Side-chain substitutions in a minibinder against an anti-sigma factor antagonist

The target was an anti-sigma factor antagonist from Streptosporangiales, or possibly one domain of that protein.

Target sequence: MVVAPEGELDAVTSPGLADVLDRLLAADPPCRGIVIDLSRVGFCDSRCIGVLVSAYRQARDQGVGLAVAAPQRSVLRLFVIAGIDQVMRIEQDTGHAVETVLA

The starting binder was a helical miniprotein of 69 residues: SLPPEEMRALDERIAAYARKLVERIERDPGSLSADEVDEVRTGLRQARNHPERWARIIRVFEAFLAANP

Computed backbone of the complex, before any changes:
């Protein structure tokens, strides 16, 4: 399953992404994998990171693959500063991210 | 959702990096690359989520961007 938000992910908009991910992770039967495609996201803050890390942990606990794909340069830089590149899979290409979460 | 203590630690890691940019700006504002100027812009938006705690970061970043549009 590919989730592709657009625009900005901040304290106002990140709850919407969290709701989508929560619904996917609550599905029965569950997805085998989730890719969060950030190619159309121009801004992310710590609220966005919190949603991503929480979803990653929940997916891991359920045996669902989860990866983040195609973050724009500034968003990727934030992830490196925050250290989440050490915590979760970040791929430059969405197609490769799909292969990774299904492996 | 992340526990509050983990959110605070995340915010502090971001703040620590922003404080390094503040020091760079105070010492030598012309040394920032175009990418680092973009980091100041995004960092200012993030700092505004914590206007009392990160007031100095906000003040320095706002002044820098006003002088370097």

The site on the target combined a nonpolar patch, made of Ile49, Leu78, Ile81 and Ala82, with a largely polar border. Ser46 and Arg47 lay on a helix that continued through Gly50, Val53, Ser54 and Arg57. Loops supplied Glu8, Phe43, Cys44 and Asp45, while Arg73 and Arg77 added positive charge. The binder faced this surface with its N-terminal loop and its first two helices.

All structures and binding outcomes described here were computed, and none was measured. Each variant was made from the running best, initially the starting binder, and compared with it.

1. Ser1 to Ile changed the first residue of the binder, which made a backbone hydrogen bond to target Ser54. The running best was predicted to remain the better binder, and serine was kept. Isoleucine preserved the hydrogen bond, so the contacts did not explain the loss. A nonpolar side chain may simply have been ill suited to this end of the chain.

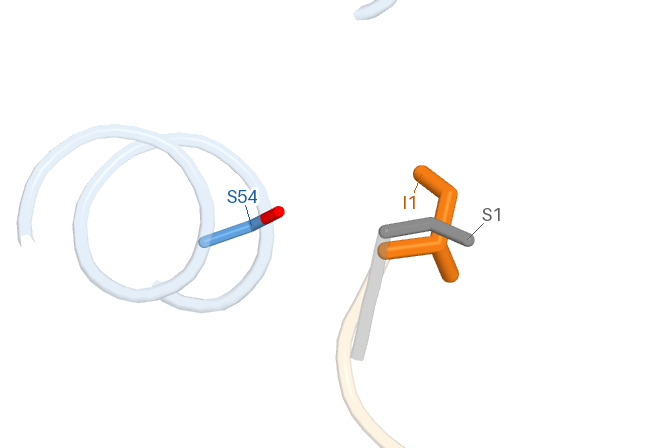
Ser1 to Ile is shown beside target Ser54, with the old side chain gray, the new one orange and the target residue blue. In every panel, a dashed line is a polar contact in that particular model; the discussion ignores those that don't recur across predictions.

2. His50 to Asn altered a binder loop residue that had no persistent contact with the target. The substitution neither helped nor hurt predicted binding, and it was not retained. Asparagine likewise found no partner. Elsewhere, binder Met7 gained contact with target Arg47 while binder Gln46 lost contact with target Asp45, to little apparent net effect.

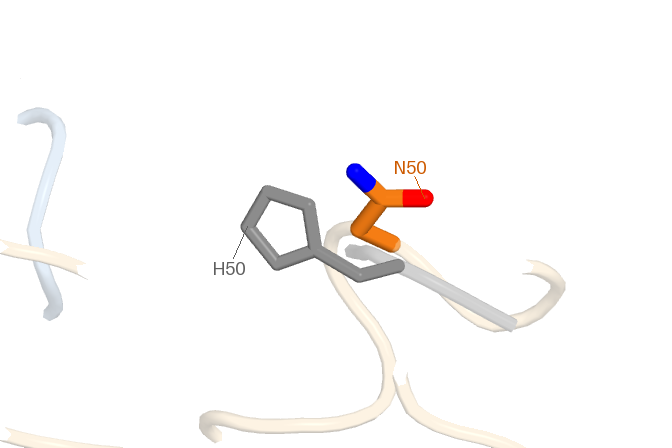
His50 to Asn is shown with no target residue near enough to draw.

3. Leu10 to Ala shortened a side chain in the binder's first helix that rested against target Ser46, Ile49 and Ala82. In this variant, modelled recognition of the target was far poorer, and leucine stayed. Alanine only grazed target Ala82, and binder Leu2 lost its hold on target Val53 and Ser54. Binder Arg13 and Ile14 gained packing against target Ala82, but this probably could not replace the nonpolar bulk removed.

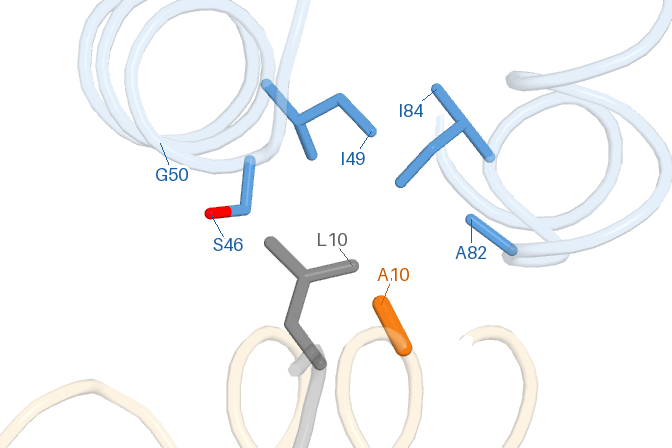
Leu10 to Ala is shown with target Ser46, Ile49, Gly50, Ala82 and Ile84.

4. Gln46 to Asp placed an acid in the binder's second helix, where glutamine had leaned on target Asp45. Predicted affinity stood about level with that of the running best, which was left unchanged. The aspartate formed hydrogen bonds to both the backbone and the side chain of target Ser46, and target Arg47 gained a salt bridge with binder Asp11 and a hydrogen bond with binder His50. Repulsion between the new carboxylate and target Asp45 may have cancelled these gains.

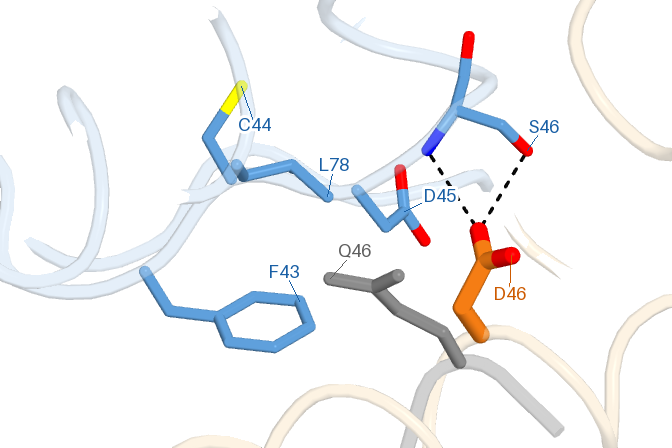
Gln46 to Asp is shown with target Phe43, Cys44, Asp45, Ser46 and Leu78.

5. Glu39 to Tyr replaced a second-helix residue of the binder that lay against target Arg77 and formed a salt bridge with it. The substitution produced roughly equivalent computed binding and was not carried forward. Tyrosine gave up the salt bridge but touched both Arg77 and Ile81 of the target, which suggested an even trade of charge pairing for nonpolar contact.

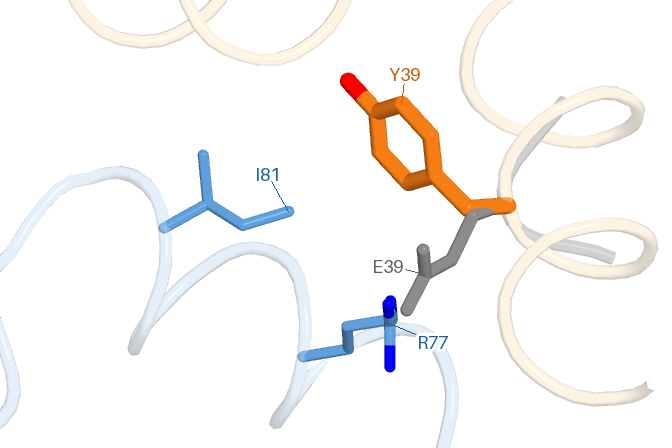
Glu39 to Tyr is shown with target Arg77 and Ile81.

6. Arg45 to Met changed a residue of the binder's second helix that paired with target Glu8 and lay against target Phe43. The running best was expected to bind better than this variant, so arginine remained. Methionine still reached the phenylalanine ring but had no charge to offer the glutamate, making the missing salt bridge the likely cause.

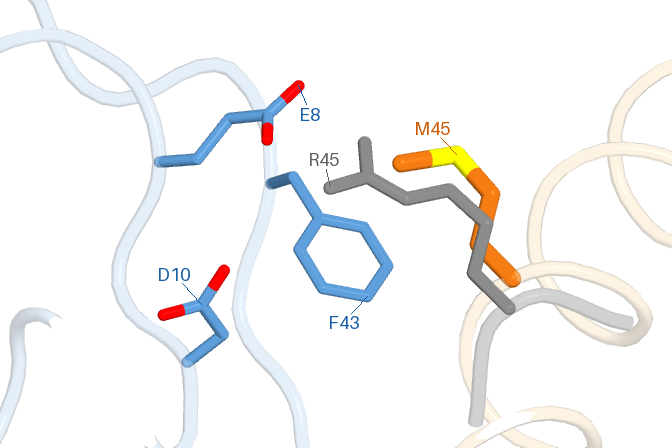
Arg45 to Met is shown with target Glu8, Asp10 and Phe43.

7. Ile14 to Val removed one carbon from a side chain in the binder's first helix that touched target Ser46 and Leu78. The substitution hurt predicted binding and was set aside. Valine kept the contact with target Leu78 but no longer reached Ser46, and it probably filled the available space less completely.

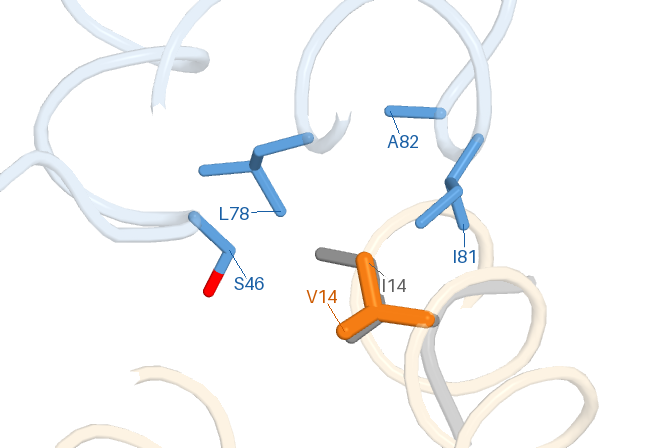
Ile14 to Val is shown with target Ser46, Leu78, Ile81 and Ala82.

8. Ile14 to Tyr put an aromatic ring at the same binder position, next to target Ser46 and Leu78. Modelled recognition of the target was far poorer, and isoleucine was retained. Tyrosine kept both contacts and added target Ile81 and Ala82, while binder Leu2 lost touch with target Ser54. The ring may have been too bulky for the site, in which case its extra contacts reflected crowding.

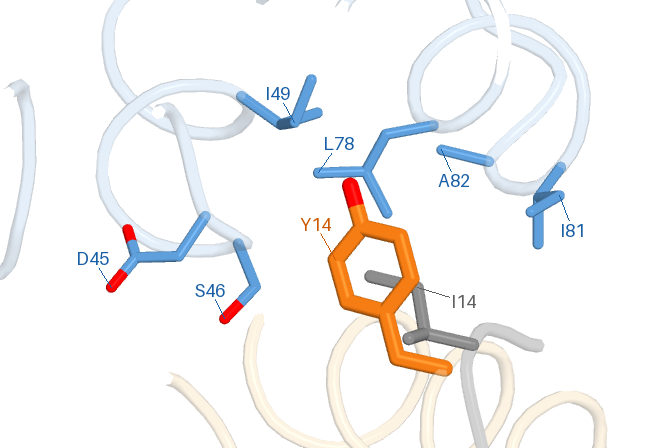
Ile14 to Tyr is shown with target Asp45, Ser46, Ile49, Leu78, Ile81 and Ala82.

9. Asp11 to Glu lengthened an acid in the binder's first helix that formed a hydrogen bond to target Ser46. Computed affinity stood about level with that of the running best, and aspartate stayed. Glutamate only brushed the serine, while binder Ile14 gained contact with target Ala82. Either the hydrogen bond was worth little or the added packing made up for it.

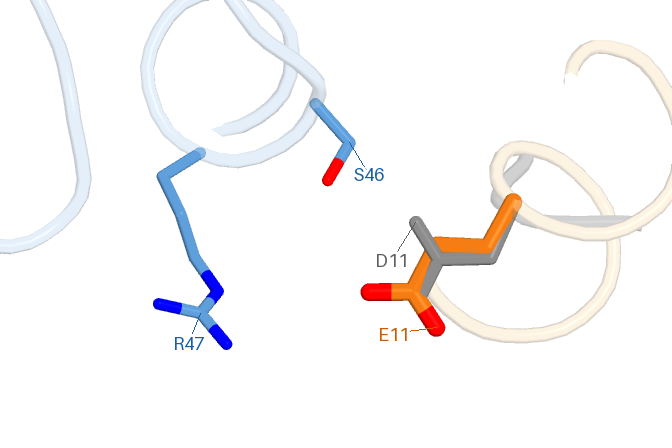
Asp11 to Glu is shown with target Ser46 and Arg47.

10. Gly43 to Leu added a side chain to the binder's second helix at a position with no lasting target contact. It produced tighter predicted binding, and the variant became the running best. Leucine reached target Ile81, while binder Met7 and Ile14 gained contact with target Arg47 and Ala82, respectively. Binder Tyr17 lost its hydrogen bond to target Arg77, and binder Gln46 ceased to rest on target Asp45. The benefit may have come from covering more nonpolar surface, from steadying the helix by replacing a flexible glycine, or from both.

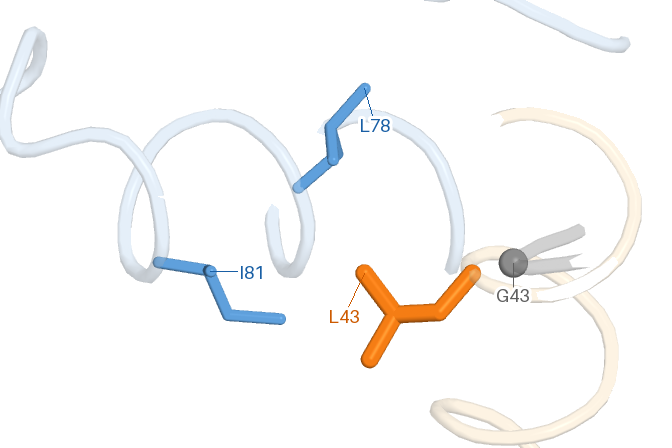
Gly43 to Leu is shown with target Leu78 and Ile81.

11. Ile14 to Val was next made in the binder carrying Leu43, where the isoleucine touched target Leu78 and Ala82. The running best was predicted to be much the better binder and was kept. Valine retained both partners, so the contacts alone did not account for so large a loss. The shorter side chain may have met the same residues less snugly.

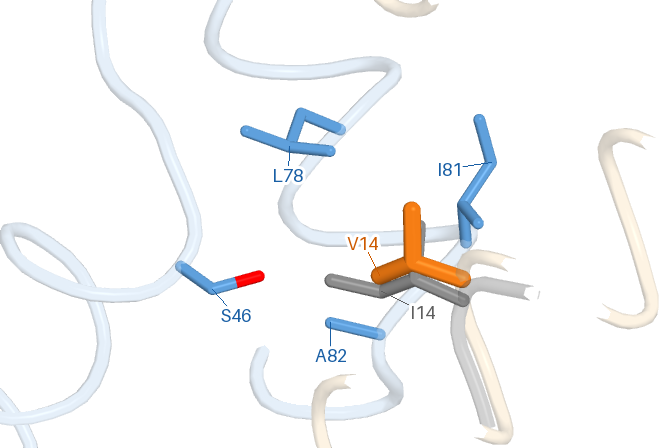
Ile14 to Val is shown among target Ser46, Leu78, Ile81 and Ala82.

12. Arg45 to Ser put a small polar group in place of the binder arginine that engaged target Glu8 and Phe43. The substitution greatly hurt computed binding and was discarded. Serine still touched the phenylalanine, but the salt bridge disappeared, as did the hydrogen bonds from binder Gln46 to the side chain of target Ser46 and from binder Asn49 to target Asp45. New contacts elsewhere, including a salt bridge between binder Asp38 and target Arg73, did not compensate. As with methionine, loss of the positive charge was a likely cause.

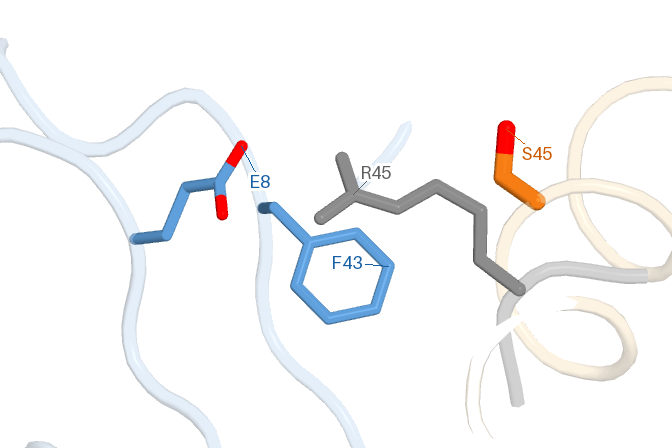
Arg45 to Ser is shown with target Glu8 and Phe43.

13. Leu10 to Gln introduced an amide where the binder leucine lay against target Ser46 and Ile49. Predicted recognition of the target was far poorer, and leucine remained. Glutamine still touched target Ile49 and made a hydrogen bond to the backbone of target Ser46. That bond probably did not repay the cost of taking a polar group out of water. Together with the alanine variant, this suggested that the position needed both bulk and nonpolar character.

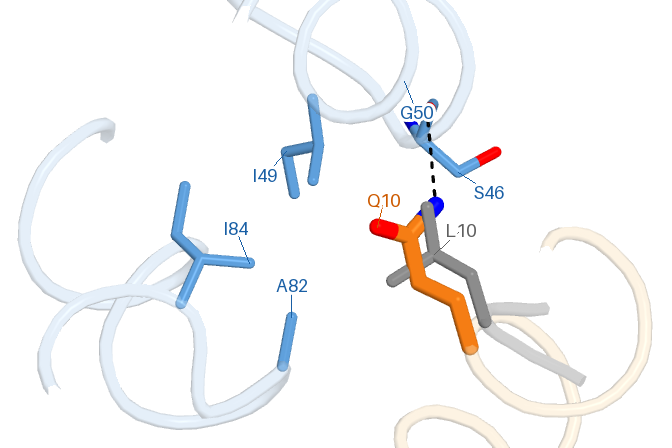
Leu10 to Gln is shown with target Ser46, Ile49, Gly50, Ala82 and Ile84.

14. Asp35 to Pro replaced an acid early in the binder's second helix that, in this running best, formed salt bridges with target Arg73 and Arg77. Modelled affinity stood roughly level, and the substitution was not adopted. Proline made no lasting contact with the target, although binder Tyr17 regained its hydrogen bond to target Arg77. The salt bridges appeared to contribute little, as is common for ion pairs exposed to water.

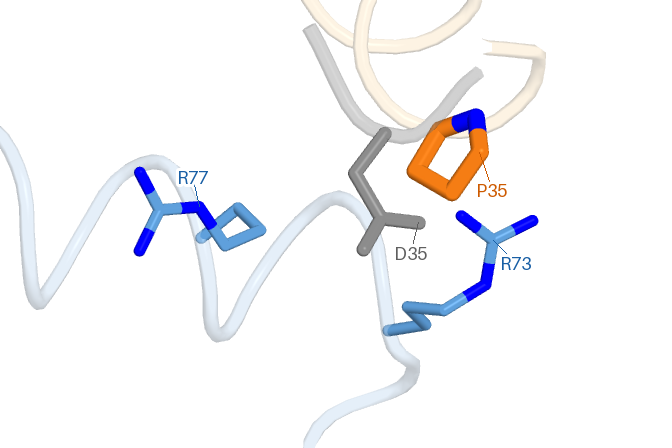
Asp35 to Pro is shown with target Arg73 and Arg77.

15. Gln46 to Asn shortened a binder amide that by then formed hydrogen bonds to the backbone and side chain of target Ser46. It produced tighter computed binding, and this variant became the running best. Asparagine kept both bonds and also settled against target Asp45. Binder Thr42 gained contact with target Leu78, and binder Tyr17 bonded to target Arg77. The shorter amide probably fitted more closely, offering the reach of the earlier aspartate without its repelling charge.

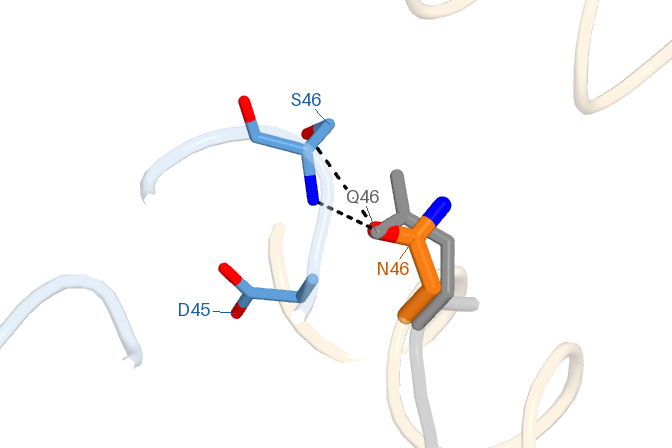
Gln46 to Asn is shown with target Asp45 and Ser46.

16. Ile14 to Trp placed an indole ring where the binder isoleucine met target Leu78 and Ala82. The running best was expected to bind far better, and it stayed in place. Tryptophan spread across target Asp45, Ser46, Ile49, Leu78, Ile81 and Ala82, with a hydrogen bond to the backbone of Leu78. As with tyrosine, broader contact probably signalled a side chain too large to let the helix sit well.

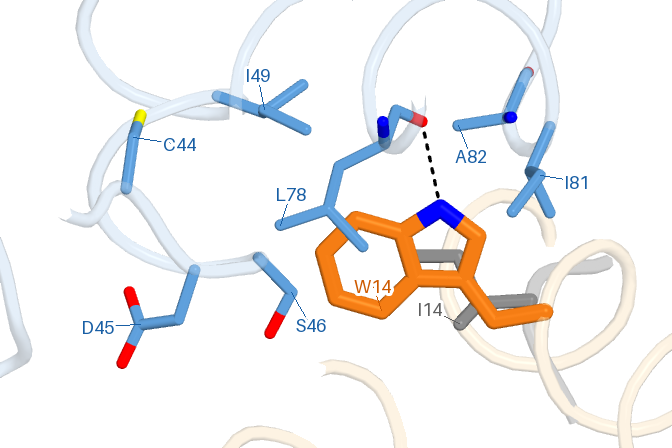
Ile14 to Trp is shown with target Asp45, Ser46, Ile49, Leu78, Ile81 and Ala82.

17. Trp54 to Tyr changed a residue in the binder's third helix that had no persistent target contact. The substitution helped predicted binding and was carried into the running best. Tyrosine did not engage the target either, so the contacts offered no explanation. An effect on the binder's own fold was possible.

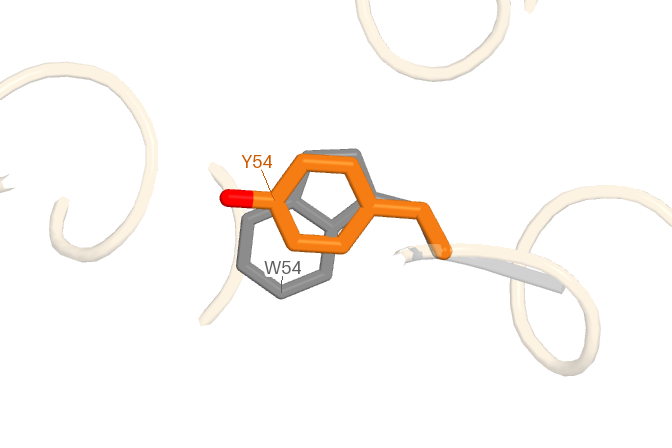
Trp54 to Tyr is shown with no target residue near enough to draw.

18. Asn46 to Leu put a nonpolar side chain of similar size in place of the binder amide that touched target Asp45 and bonded to target Ser46. Modelled recognition of the target was poorer, and asparagine was kept. Leucine lay against target Phe43, Asp45 and Leu78 but could not make the hydrogen bonds. Binder Asn49 also lost its bond to target Asp45, and binder Thr42 its contact with target Leu78. The new packing seemed to be worth less than the polar network it displaced.

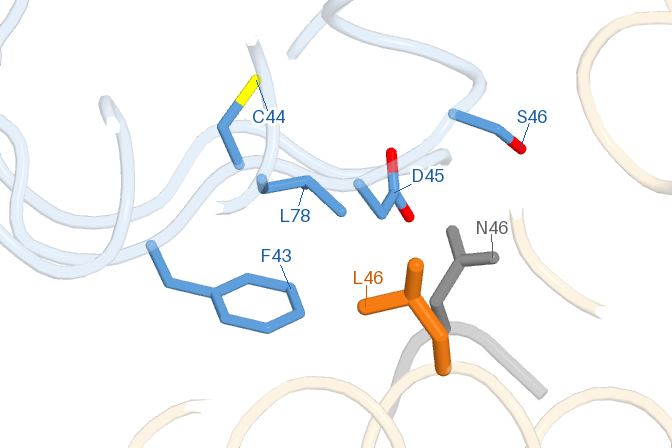
Asn46 to Leu is shown with target Phe43, Cys44, Asp45, Ser46 and Leu78.

The best design overall combined Gly43 to Leu, Gln46 to Asn and Trp54 to Tyr. It was predicted to bind far better than the starting binder, and its interface was modelled with confidence.

Final sequence: SLPPEEMRALDERIAAYARKLVERIERDPGSLSADEVDEVRTLLRNARNHPERYARIIRVFEAFLAANP

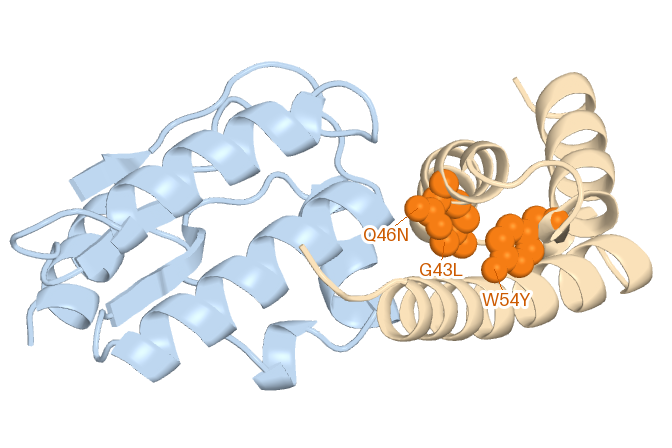
The final complex is shown with the target pale blue, the binder pale orange and the side chains that differ from the start as orange spheres.

For this target, the predictions favored a closely fitted aliphatic centre on the binder's first helix, with Leu10 against target Ser46 and Ile49, and Ile14 against target Leu78 and Ala82. On the binder's second helix, they favored arginine at position 45, pairing with target Glu8 beside Phe43, and a short neutral amide at position 46, bonding to target Ser46. They also favored binder Leu43 and Tyr54, perhaps indirectly, since neither held a steady target contact in the final model. The binder's acids at positions 11, 35 and 39 each tolerated the one replacement tried.

The changes the predictions counted against were a small or polar residue at binder position 10, a shorter or aromatic one at 14, loss of the positive charge at 45, and a nonpolar side chain at 46 or at the N-terminus. Side chains that matched the size and polarity of their part of the site fared better in the models than those that merely touched more of it.